# Side chains at the interface: a minibinder for ribosomal protein bS16

The target is bS16, a protein of the small subunit of the bacterial ribosome. Its binding site spans strands, loops and a helical stretch, mixing charged side chains with aromatic and other nonpolar ones.

Target sequence: MVKIRLRRMGSKFRPVYKIVAADARAPRDGKFIEALGHYNPNSKELVLNKELVEKWLSQGAKPTDTVANLLKKQK

Starting binder, 79 residues: SEEIRQRGEDIVEKIWFRFDMAVADTGLGHEEFSFKQLKAIADKVIAQVFLDHGITSSFKRRLFRRWFMREFDPLFGGQ

In silico complex, binder last:
């Protein structure tokens, strides 16, 4: 099963999040299949590749609750 | 089981994201937080997320907080 989830990156005090499609069995911060965007909690910048997000969703990938909420806020 | 592991991974993701948002929302520079201040923020976030997921054990909450705070423990440094 493929999930769309966050991969926490950057420093412990300056995190940025990569939004990734990954196998649900893979470790949270481990191997992923494809990068779909990123989010910066400090700047509030959300960047998504809409075509890739729609591709993975149409193939049955499941976003986490956190990612689902981020997607709802995207215009 | 795999279902329990995946639920736990989703909980961990939510806690980290809300923790980072709570720190960012203070408006302080990231180096301005003491370990004690970060622990207080983490405790509030963990308690809320655990409650949202029906986890009421104070032992599990304290154990998870101890694990979570290892990232910020000045005794270990970074490496």
């Amino acid at each position: 099963m493929v999930k769309i989830r966050l991969r926490r990156m950057g420093s412990k005090f300056r995190p940025v999040y990569k939004i990734v499609a990954a196998d649900a069995r893979a470790p949270r911060d481990g191997k992923f299949i494809e990068a779909l965007g990123h989010y910066n909690p400090n700047s509030k910048e959300l960047v998504l590749n809409k075509e890739l997000v729609e591709k993975w969703l149409s193939q049955g990938a499941k976003p986490t609750d956190t990612v689902a909420n981020l997607l709802k806020k995207q215009k | 089981s795999e279902e329990i592991r995946q639920r736990g991974e989703d909980i961990v993701e939510k806690i980290w994201f809300r923790f980072d948002m709570a720190v960012a929302d203070t408006g302080l520079g990231h180096e301005e937080f003491s370990f004690k201040q970060l622990k207080a923020i983490a405790d509030k976030v963990i308690a809320q997320v655990f409650l949202d997921h029906g986890i009421t054990s104070s032992f599990k909450r304290r154990l998870f907080r101890r694990w979570f705070m290892r990232e910020f423990d000045p005794l270990f440094g970074g490496q």

All structures and binding effects here are model predictions, so experiments might show something different. Each variant is made from the best design so far and compared with it, and mutations carry forward only where stated.

## 1. Glu13 to Gln

In binder helix 1, Glu13 packs against target Leu6 and Thr64, hydrogen-bonding to Thr64 and the Leu6 backbone. What does Gln here do to binding?

It greatly impairs predicted binding. The variant cannot be placed reliably on the target, so the reason is uncertain, but Gln's similar size suggests that the carboxylate matters.

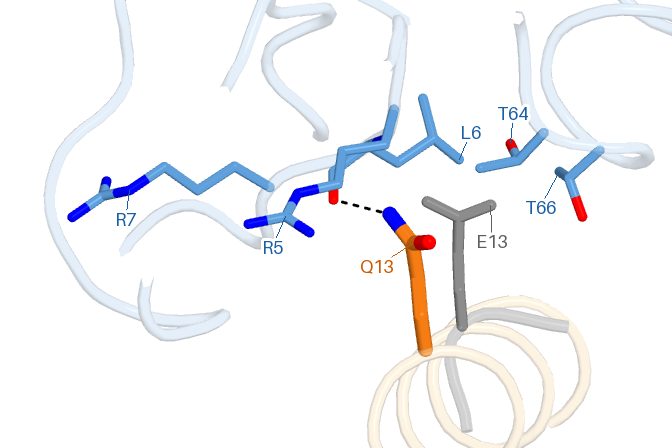
Binder Glu13 (gray) to Gln (orange), with target residues including Leu6 and Thr64 in blue. Here and below, any dashes link polar atoms that lie close in one sampled model; the description keeps to bonds found in a majority of the models.

## 2. Asp20 to Leu

Binder Asp20, in helix 1, forms a salt bridge with target Arg8, hydrogen-bonds to Tyr17 and touches Pro15 and Pro41. Is there any benefit from Leu?

None: it is a large predicted liability. No dependable bound structure emerges, probably because nonpolar Leu can replace neither the salt bridge nor the hydrogen bond.

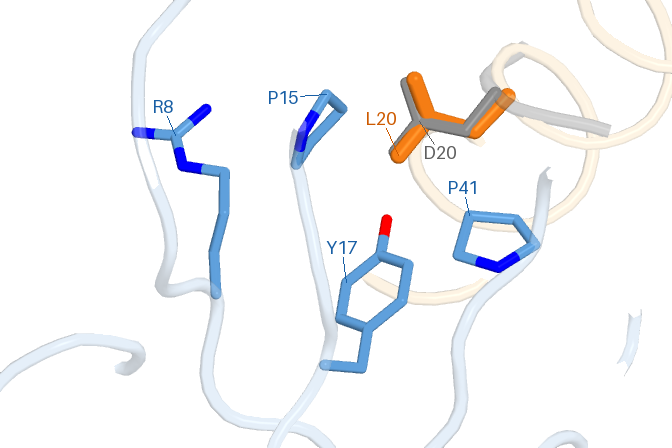
Asp20 to Leu, with target Arg8, Pro15, Tyr17 and Pro41.

## 3. Glu13 to Tyr and His30 to Glu

Binder Glu13 holds target Leu6 and Thr64, while His30, in a binder loop, rests on target Phe13. Is Tyr13 with Glu30 an upgrade?

No, it is a predicted downgrade. Tyr13 reaches target Arg8 and Asp29 but gives up the original hydrogen bonds, while Glu30 still meets target Phe13. Losing those bonds may explain the drop, though neither mutation is tested alone.

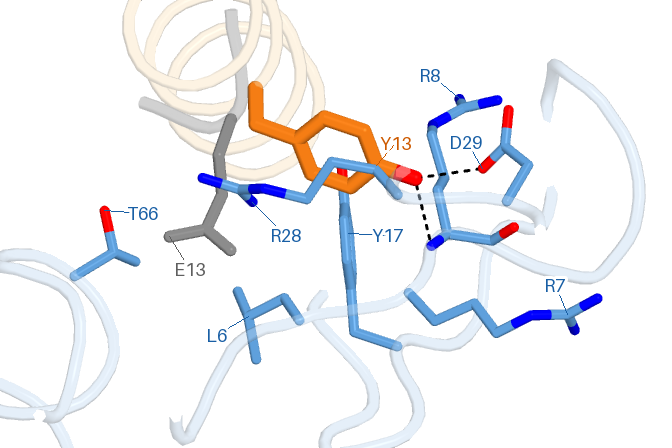
Glu13 to Tyr, with target residues including Leu6, Arg8 and Asp29.

## 4. Phe17 to Tyr

Binder Phe17, in helix 1, nestles among target Leu6, Tyr17, Tyr39, Thr66 and Leu70. How does Tyr rate as a replacement?

It is predicted to be neutral. The new ring keeps this packing except against target Tyr17, where a hydrogen bond from the binder backbone persists. The added hydroxyl apparently finds no useful partner.

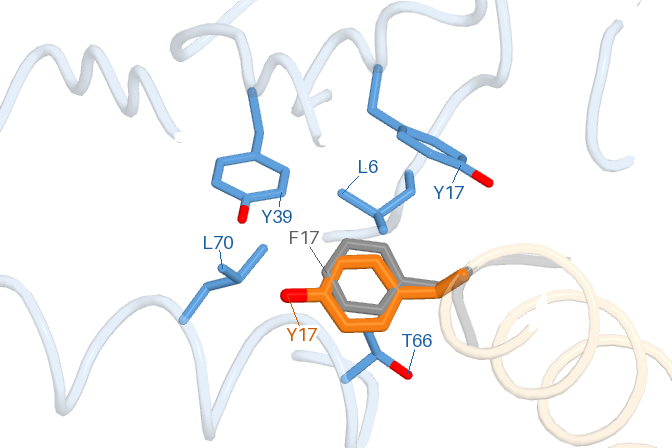
Phe17 to Tyr, with target Leu6, Tyr17, Tyr39, Thr66 and Leu70.

## 5. Phe17 to Met

Binder Phe17 fills that largely nonpolar pocket with a rigid ring. Does flexible Met hurt or help?

Neither, in the prediction. Met touches target Tyr17, Tyr39 and Thr66 but not Leu6 or Leu70, and binder Met21 loses some packing. The pocket seems not to require an aromatic ring.

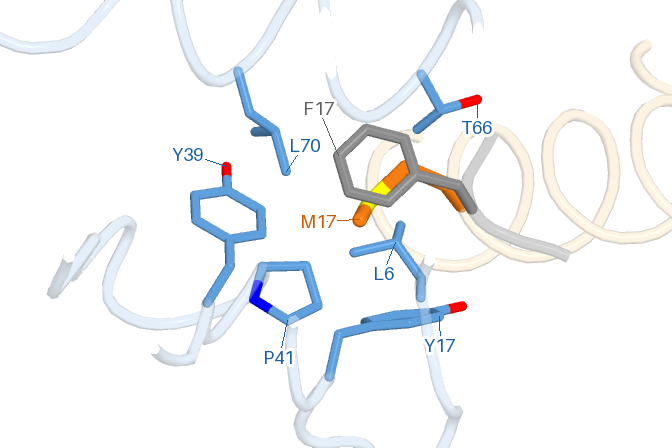
Phe17 to Met, with target residues including Tyr17, Tyr39 and Thr66.

## 6. His30 to Tyr

Binder His30 lies against target Phe13. Does Tyr weaken or strengthen the association?

The modelled association stays about the same. Tyr keeps the Phe13 contact and adds target Pro15, which appears too little to matter in this design.

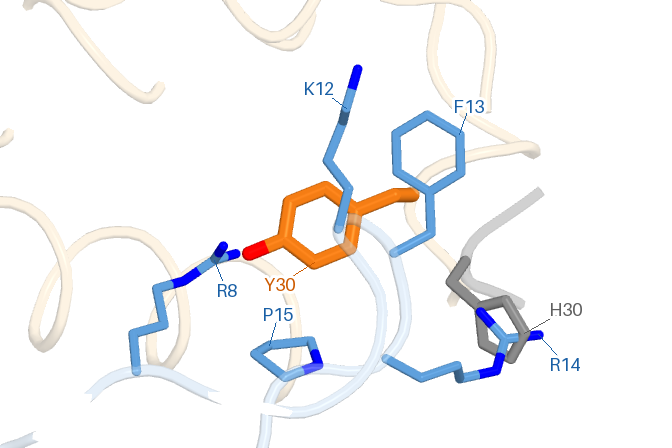
His30 to Tyr, with target residues including Phe13 and Pro15.

## 7. Glu9 to Asp

Binder Glu9, in helix 1, forms a salt bridge with target Arg28. What does shortening it to Asp do?

It has no clear effect on predicted binding. The bridge survives, and binder Gln6 now touches target Ala24. Arginine's long side chain can probably accommodate either acid.

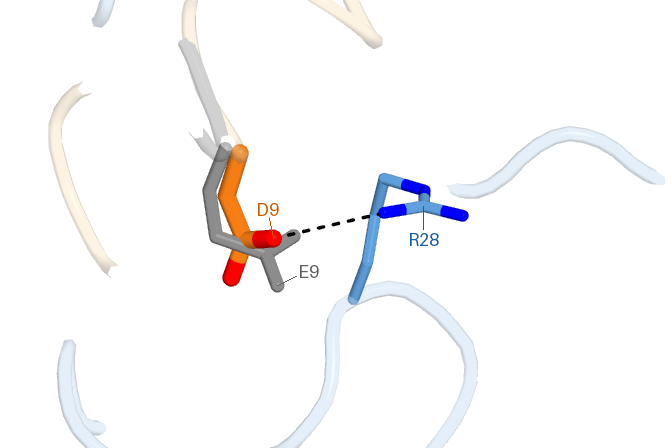
Glu9 to Asp, with target Arg28.

## 8. Phe72 to Val

Binder Phe72, in helix 3, leans on target Phe13. Does Val bring any benefit?

Neither benefit nor harm is predicted. The smaller Val only grazes target Lys12 and Phe13, suggesting that the original ring contact contributes little.

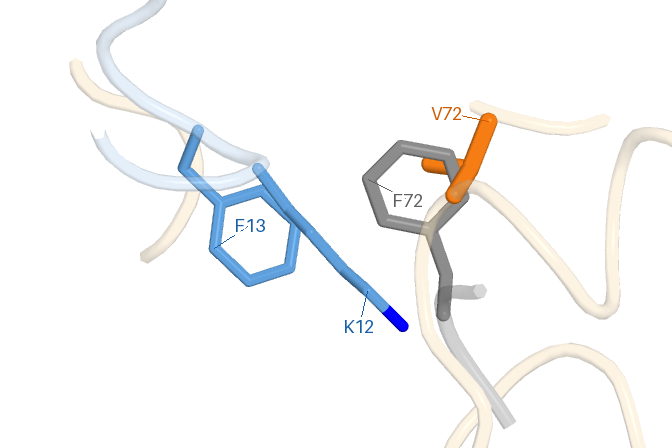
Phe72 to Val, with target Lys12 and Phe13.

## 9. Met21 to Asp and Glu31 to Asp

Binder Met21, in helix 1, contacts target Tyr39, Pro41 and Lys44, and binder loop residue Glu31 pairs with target Arg14. Is Asp at both positions an upgrade?

No, it is a sideways move in computed binding. Asp21 hydrogen-bonds to target Tyr39 and forms a salt bridge with Lys44, while Asp31 has no lasting partner. Gains and losses may cancel.

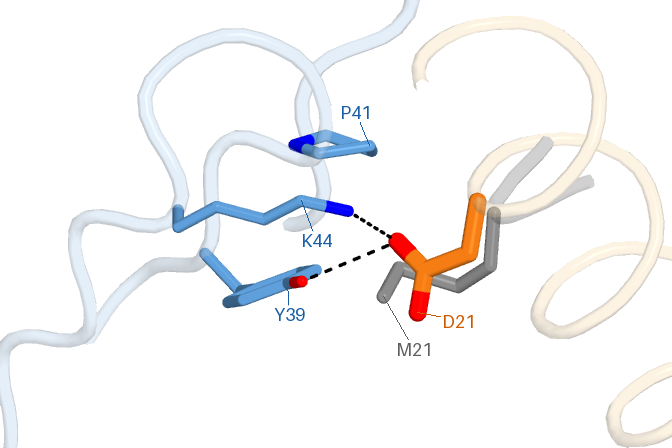
Met21 to Asp, with target Tyr39, Pro41 and Lys44.

## 10. Phe17 to Leu

Binder Phe17 occupies the pocket around target Leu6, Tyr39 and Leu70. How does Leu rate here?

Its expected effect is neutral. Leu reaches the same target residues, although binder Met21 slips off target Pro41 and Lys44. Nonpolar bulk again seems sufficient.

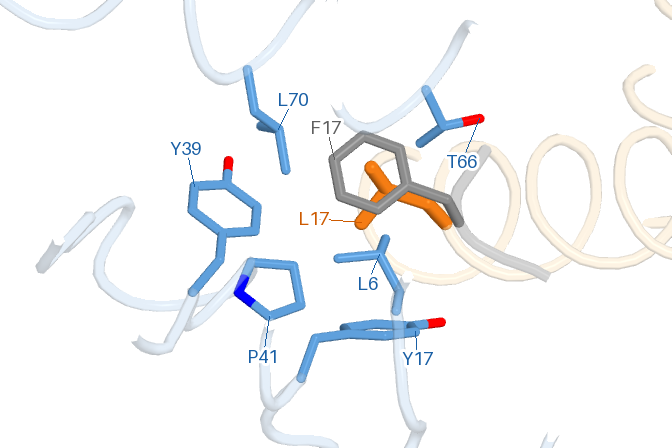
Phe17 to Leu, with target residues including Leu6, Tyr39 and Leu70.

## 11. His30 to Ser

Binder His30 sets its ring against target Phe13. Does the much smaller Ser hurt or help?

It does neither to predicted binding. Ser still touches Phe13, so the histidine ring probably offers nothing special.

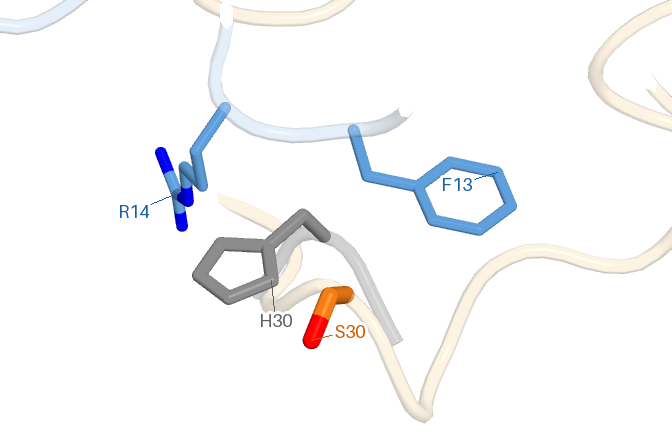
His30 to Ser, with target Phe13 and Arg14.

## 12. Glu2 to Thr

At the start of helix 1, binder Glu2 only brushes target Ala24 and Arg25. Does Thr weaken or strengthen the association?

It strengthens the predicted association and is carried forward. Thr2 makes no persistent target contact, so local interactions do not explain the gain. Elsewhere, binder Glu71 pairs with target Arg28, and binder Leu75 and Phe76 meet target Lys12, perhaps reflecting a shift in how helix 3 sits.

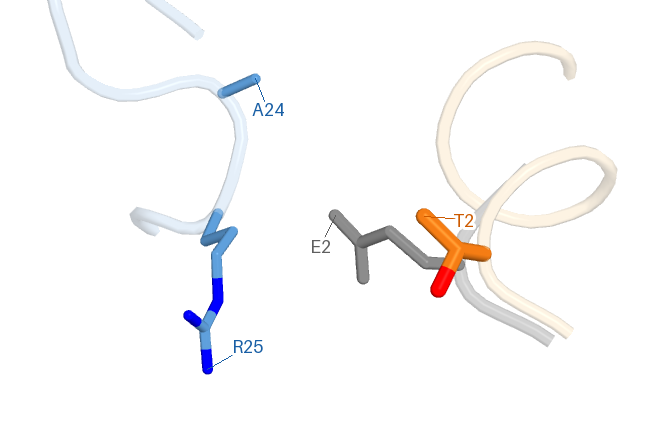
Glu2 to Thr, with target Ala24 and Arg25.

## 13. His30 to Trp

Binder His30 now touches target Phe13 and Pro15 and hydrogen-bonds to the Phe13 backbone. What does Trp do to binding?

It impairs modelled binding. Trp retains only the Phe13 packing, and binder Glu31 and Glu71 lose their salt bridges. The larger ring may fit poorly and displace other parts of the binder.

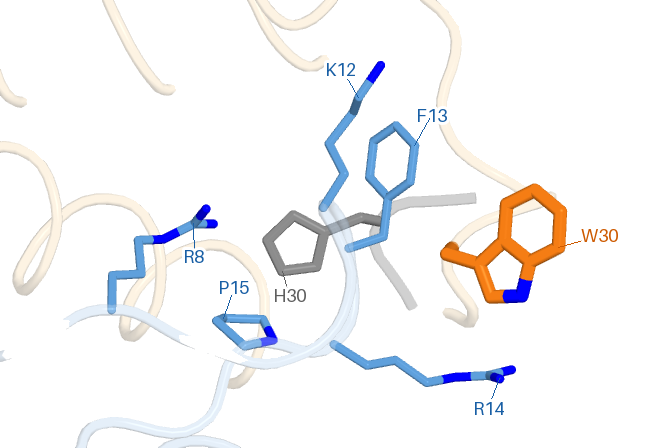
His30 to Trp, with target residues including Phe13, Arg14 and Pro15.

## 14. Lys14 to Ala and Phe76 to Tyr

Binder Lys14, in helix 1, forms a salt bridge with target Asp65, and binder Phe76, in helix 3, rests on target Lys12 and Phe13. Is there any benefit from Ala14 with Tyr76?

Yes, there is a predicted benefit, and both carry forward. Tyr76 hydrogen-bonds to target Arg8 and the Lys12 backbone. Ala14 scarcely reaches the target, and binder Arg7 takes over the bridge to Asp65. The new hydroxyl is a plausible cause, but the credit cannot be divided between the mutations.

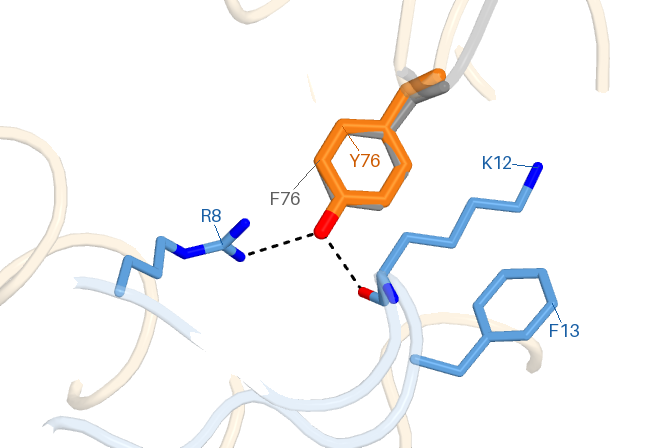
Phe76 to Tyr, with target Arg8, Lys12 and Phe13.

## 15. His30 to Tyr

In the best design so far, binder His30 touches target Phe13 and Pro15 but has lost its hydrogen bond. Is Tyr an upgrade in this setting?

Yes, it is a predicted upgrade and is kept. Tyr has the same partners, while binder Glu9 gains a hydrogen bond to the target Arg28 backbone and binder Gln79 reaches target Phe13. The same mutation is neutral in variant 6, so its value appears to depend on the intervening changes.

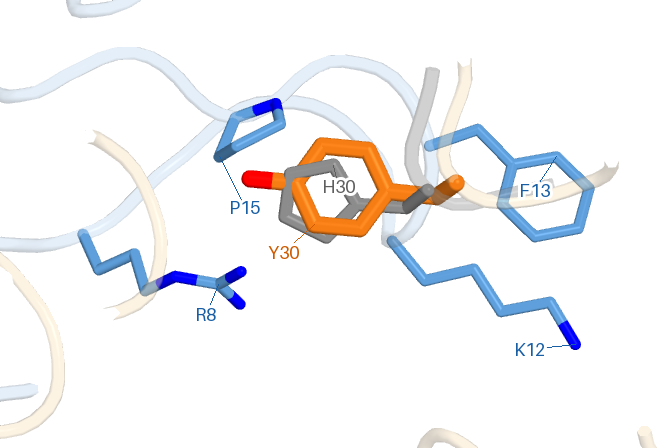
His30 to Tyr, with target Arg8, Lys12, Phe13 and Pro15.

## 16. Trp16 to Met and Tyr30 to His

Binder Trp16, in helix 1, lies against target Arg8, and binder Tyr30 covers target Phe13 and Pro15. How does Met16 with His30 rate?

It is predicted to be very harmful. Met still meets target Arg8 and also packs against Tyr17, but His30 loses target Pro15, and binder Asp10 comes close to the like-charged target Asp65. Restoring His undoes the previous gain, and the size of the drop suggests that Trp's broad ring matters too.

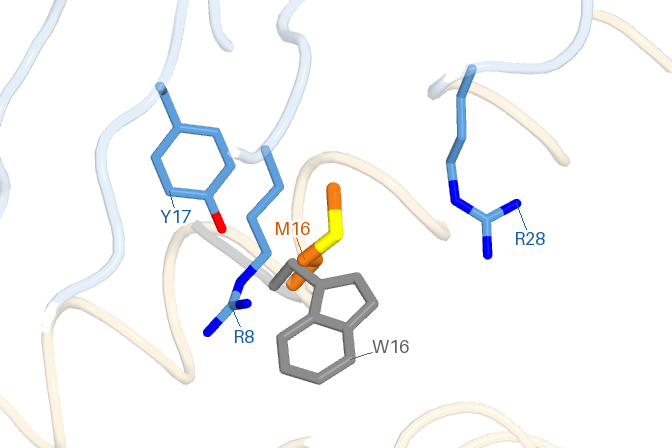
Trp16 to Met, with target Arg8, Tyr17 and Arg28.

## 17. Phe17 to Leu

Binder Phe17 still sits among target Leu6, Tyr17, Tyr39, Thr66 and Leu70. Does Leu hurt or help now?

Neither, by prediction, so Phe stays. Leu preserves these contacts, which probably suffices even though binder Met21 loses its packing against the target.

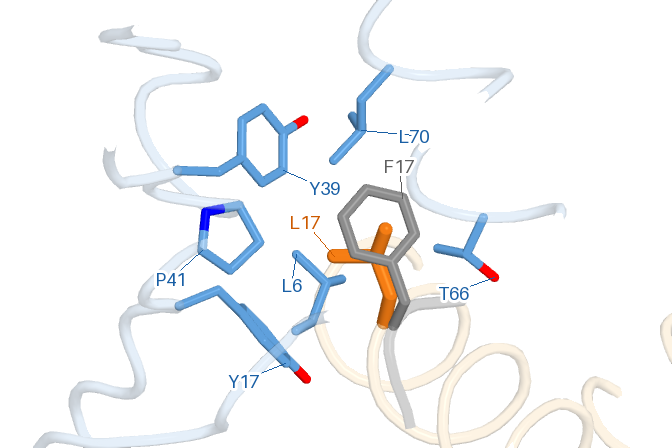
Phe17 to Leu, with target residues including Tyr17, Tyr39 and Leu70.

## 18. Glu71 to Arg

Binder Glu71, in helix 3, forms a salt bridge with target Arg28. Does Arg weaken or strengthen the association?

It weakens the computed association. Arg71 finds no stable partner, and the binder's recently gained Glu9 hydrogen bond and Gln79 contact disappear. Reversing the charge likely replaces attraction to Arg28 with repulsion.

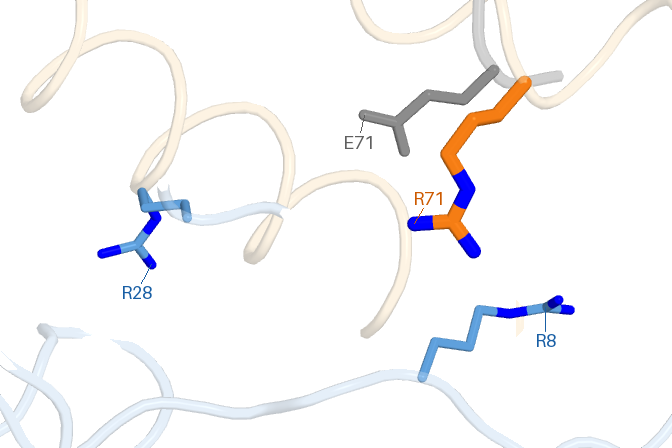
Glu71 to Arg, with target Arg8 and Arg28.

## The best design overall

Variant 15 ranks highest, with predicted binding far better than the starting design's. It carries Glu2 to Thr, Lys14 to Ala, His30 to Tyr and Phe76 to Tyr.

Final sequence: STEIRQRGEDIVEAIWFRFDMAVADTGLGYEEFSFKQLKAIADKVIAQVFLDHGITSSFKRRLFRRWFMREFDPLYGGQ

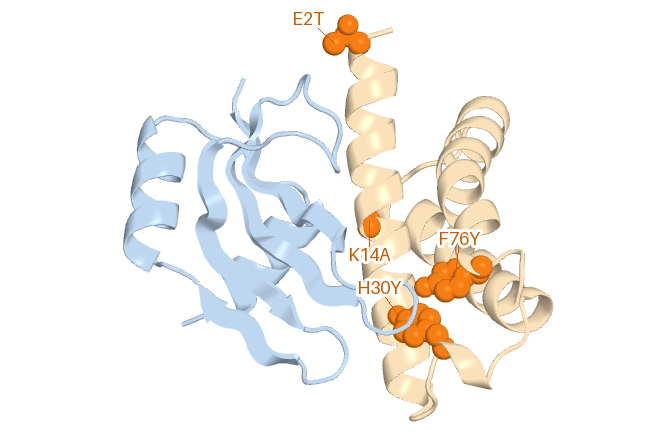
The final complex, with the target pale blue, the binder pale orange and side chains that differ from the start as orange spheres.

## What bS16 wants from a binder

The predictions favor an interface built on binder helix 1. Glu13 supplies a carboxylate for target Thr64 and the Leu6 backbone, and Asp20 supplies one for target Arg8 and Tyr17. Binder Trp16 is probably worth keeping. Position 17 suits a sizeable, mostly nonpolar side chain, with Phe, Tyr, Met and Leu faring alike, and position 9 accepts either acid.

Around that core, the predictions favor binder Glu71 opposite target Arg28, Thr over Glu at position 2, and Tyr76 together with Ala14. With those in place, binder Tyr30 is preferred against target Phe13 and Pro15. Binder positions 21, 31 and 72 appear more forgiving.

They argue against removing the acids at binder positions 13 and 20, putting a ring as large as Trp at 30, or placing a positive charge at 71.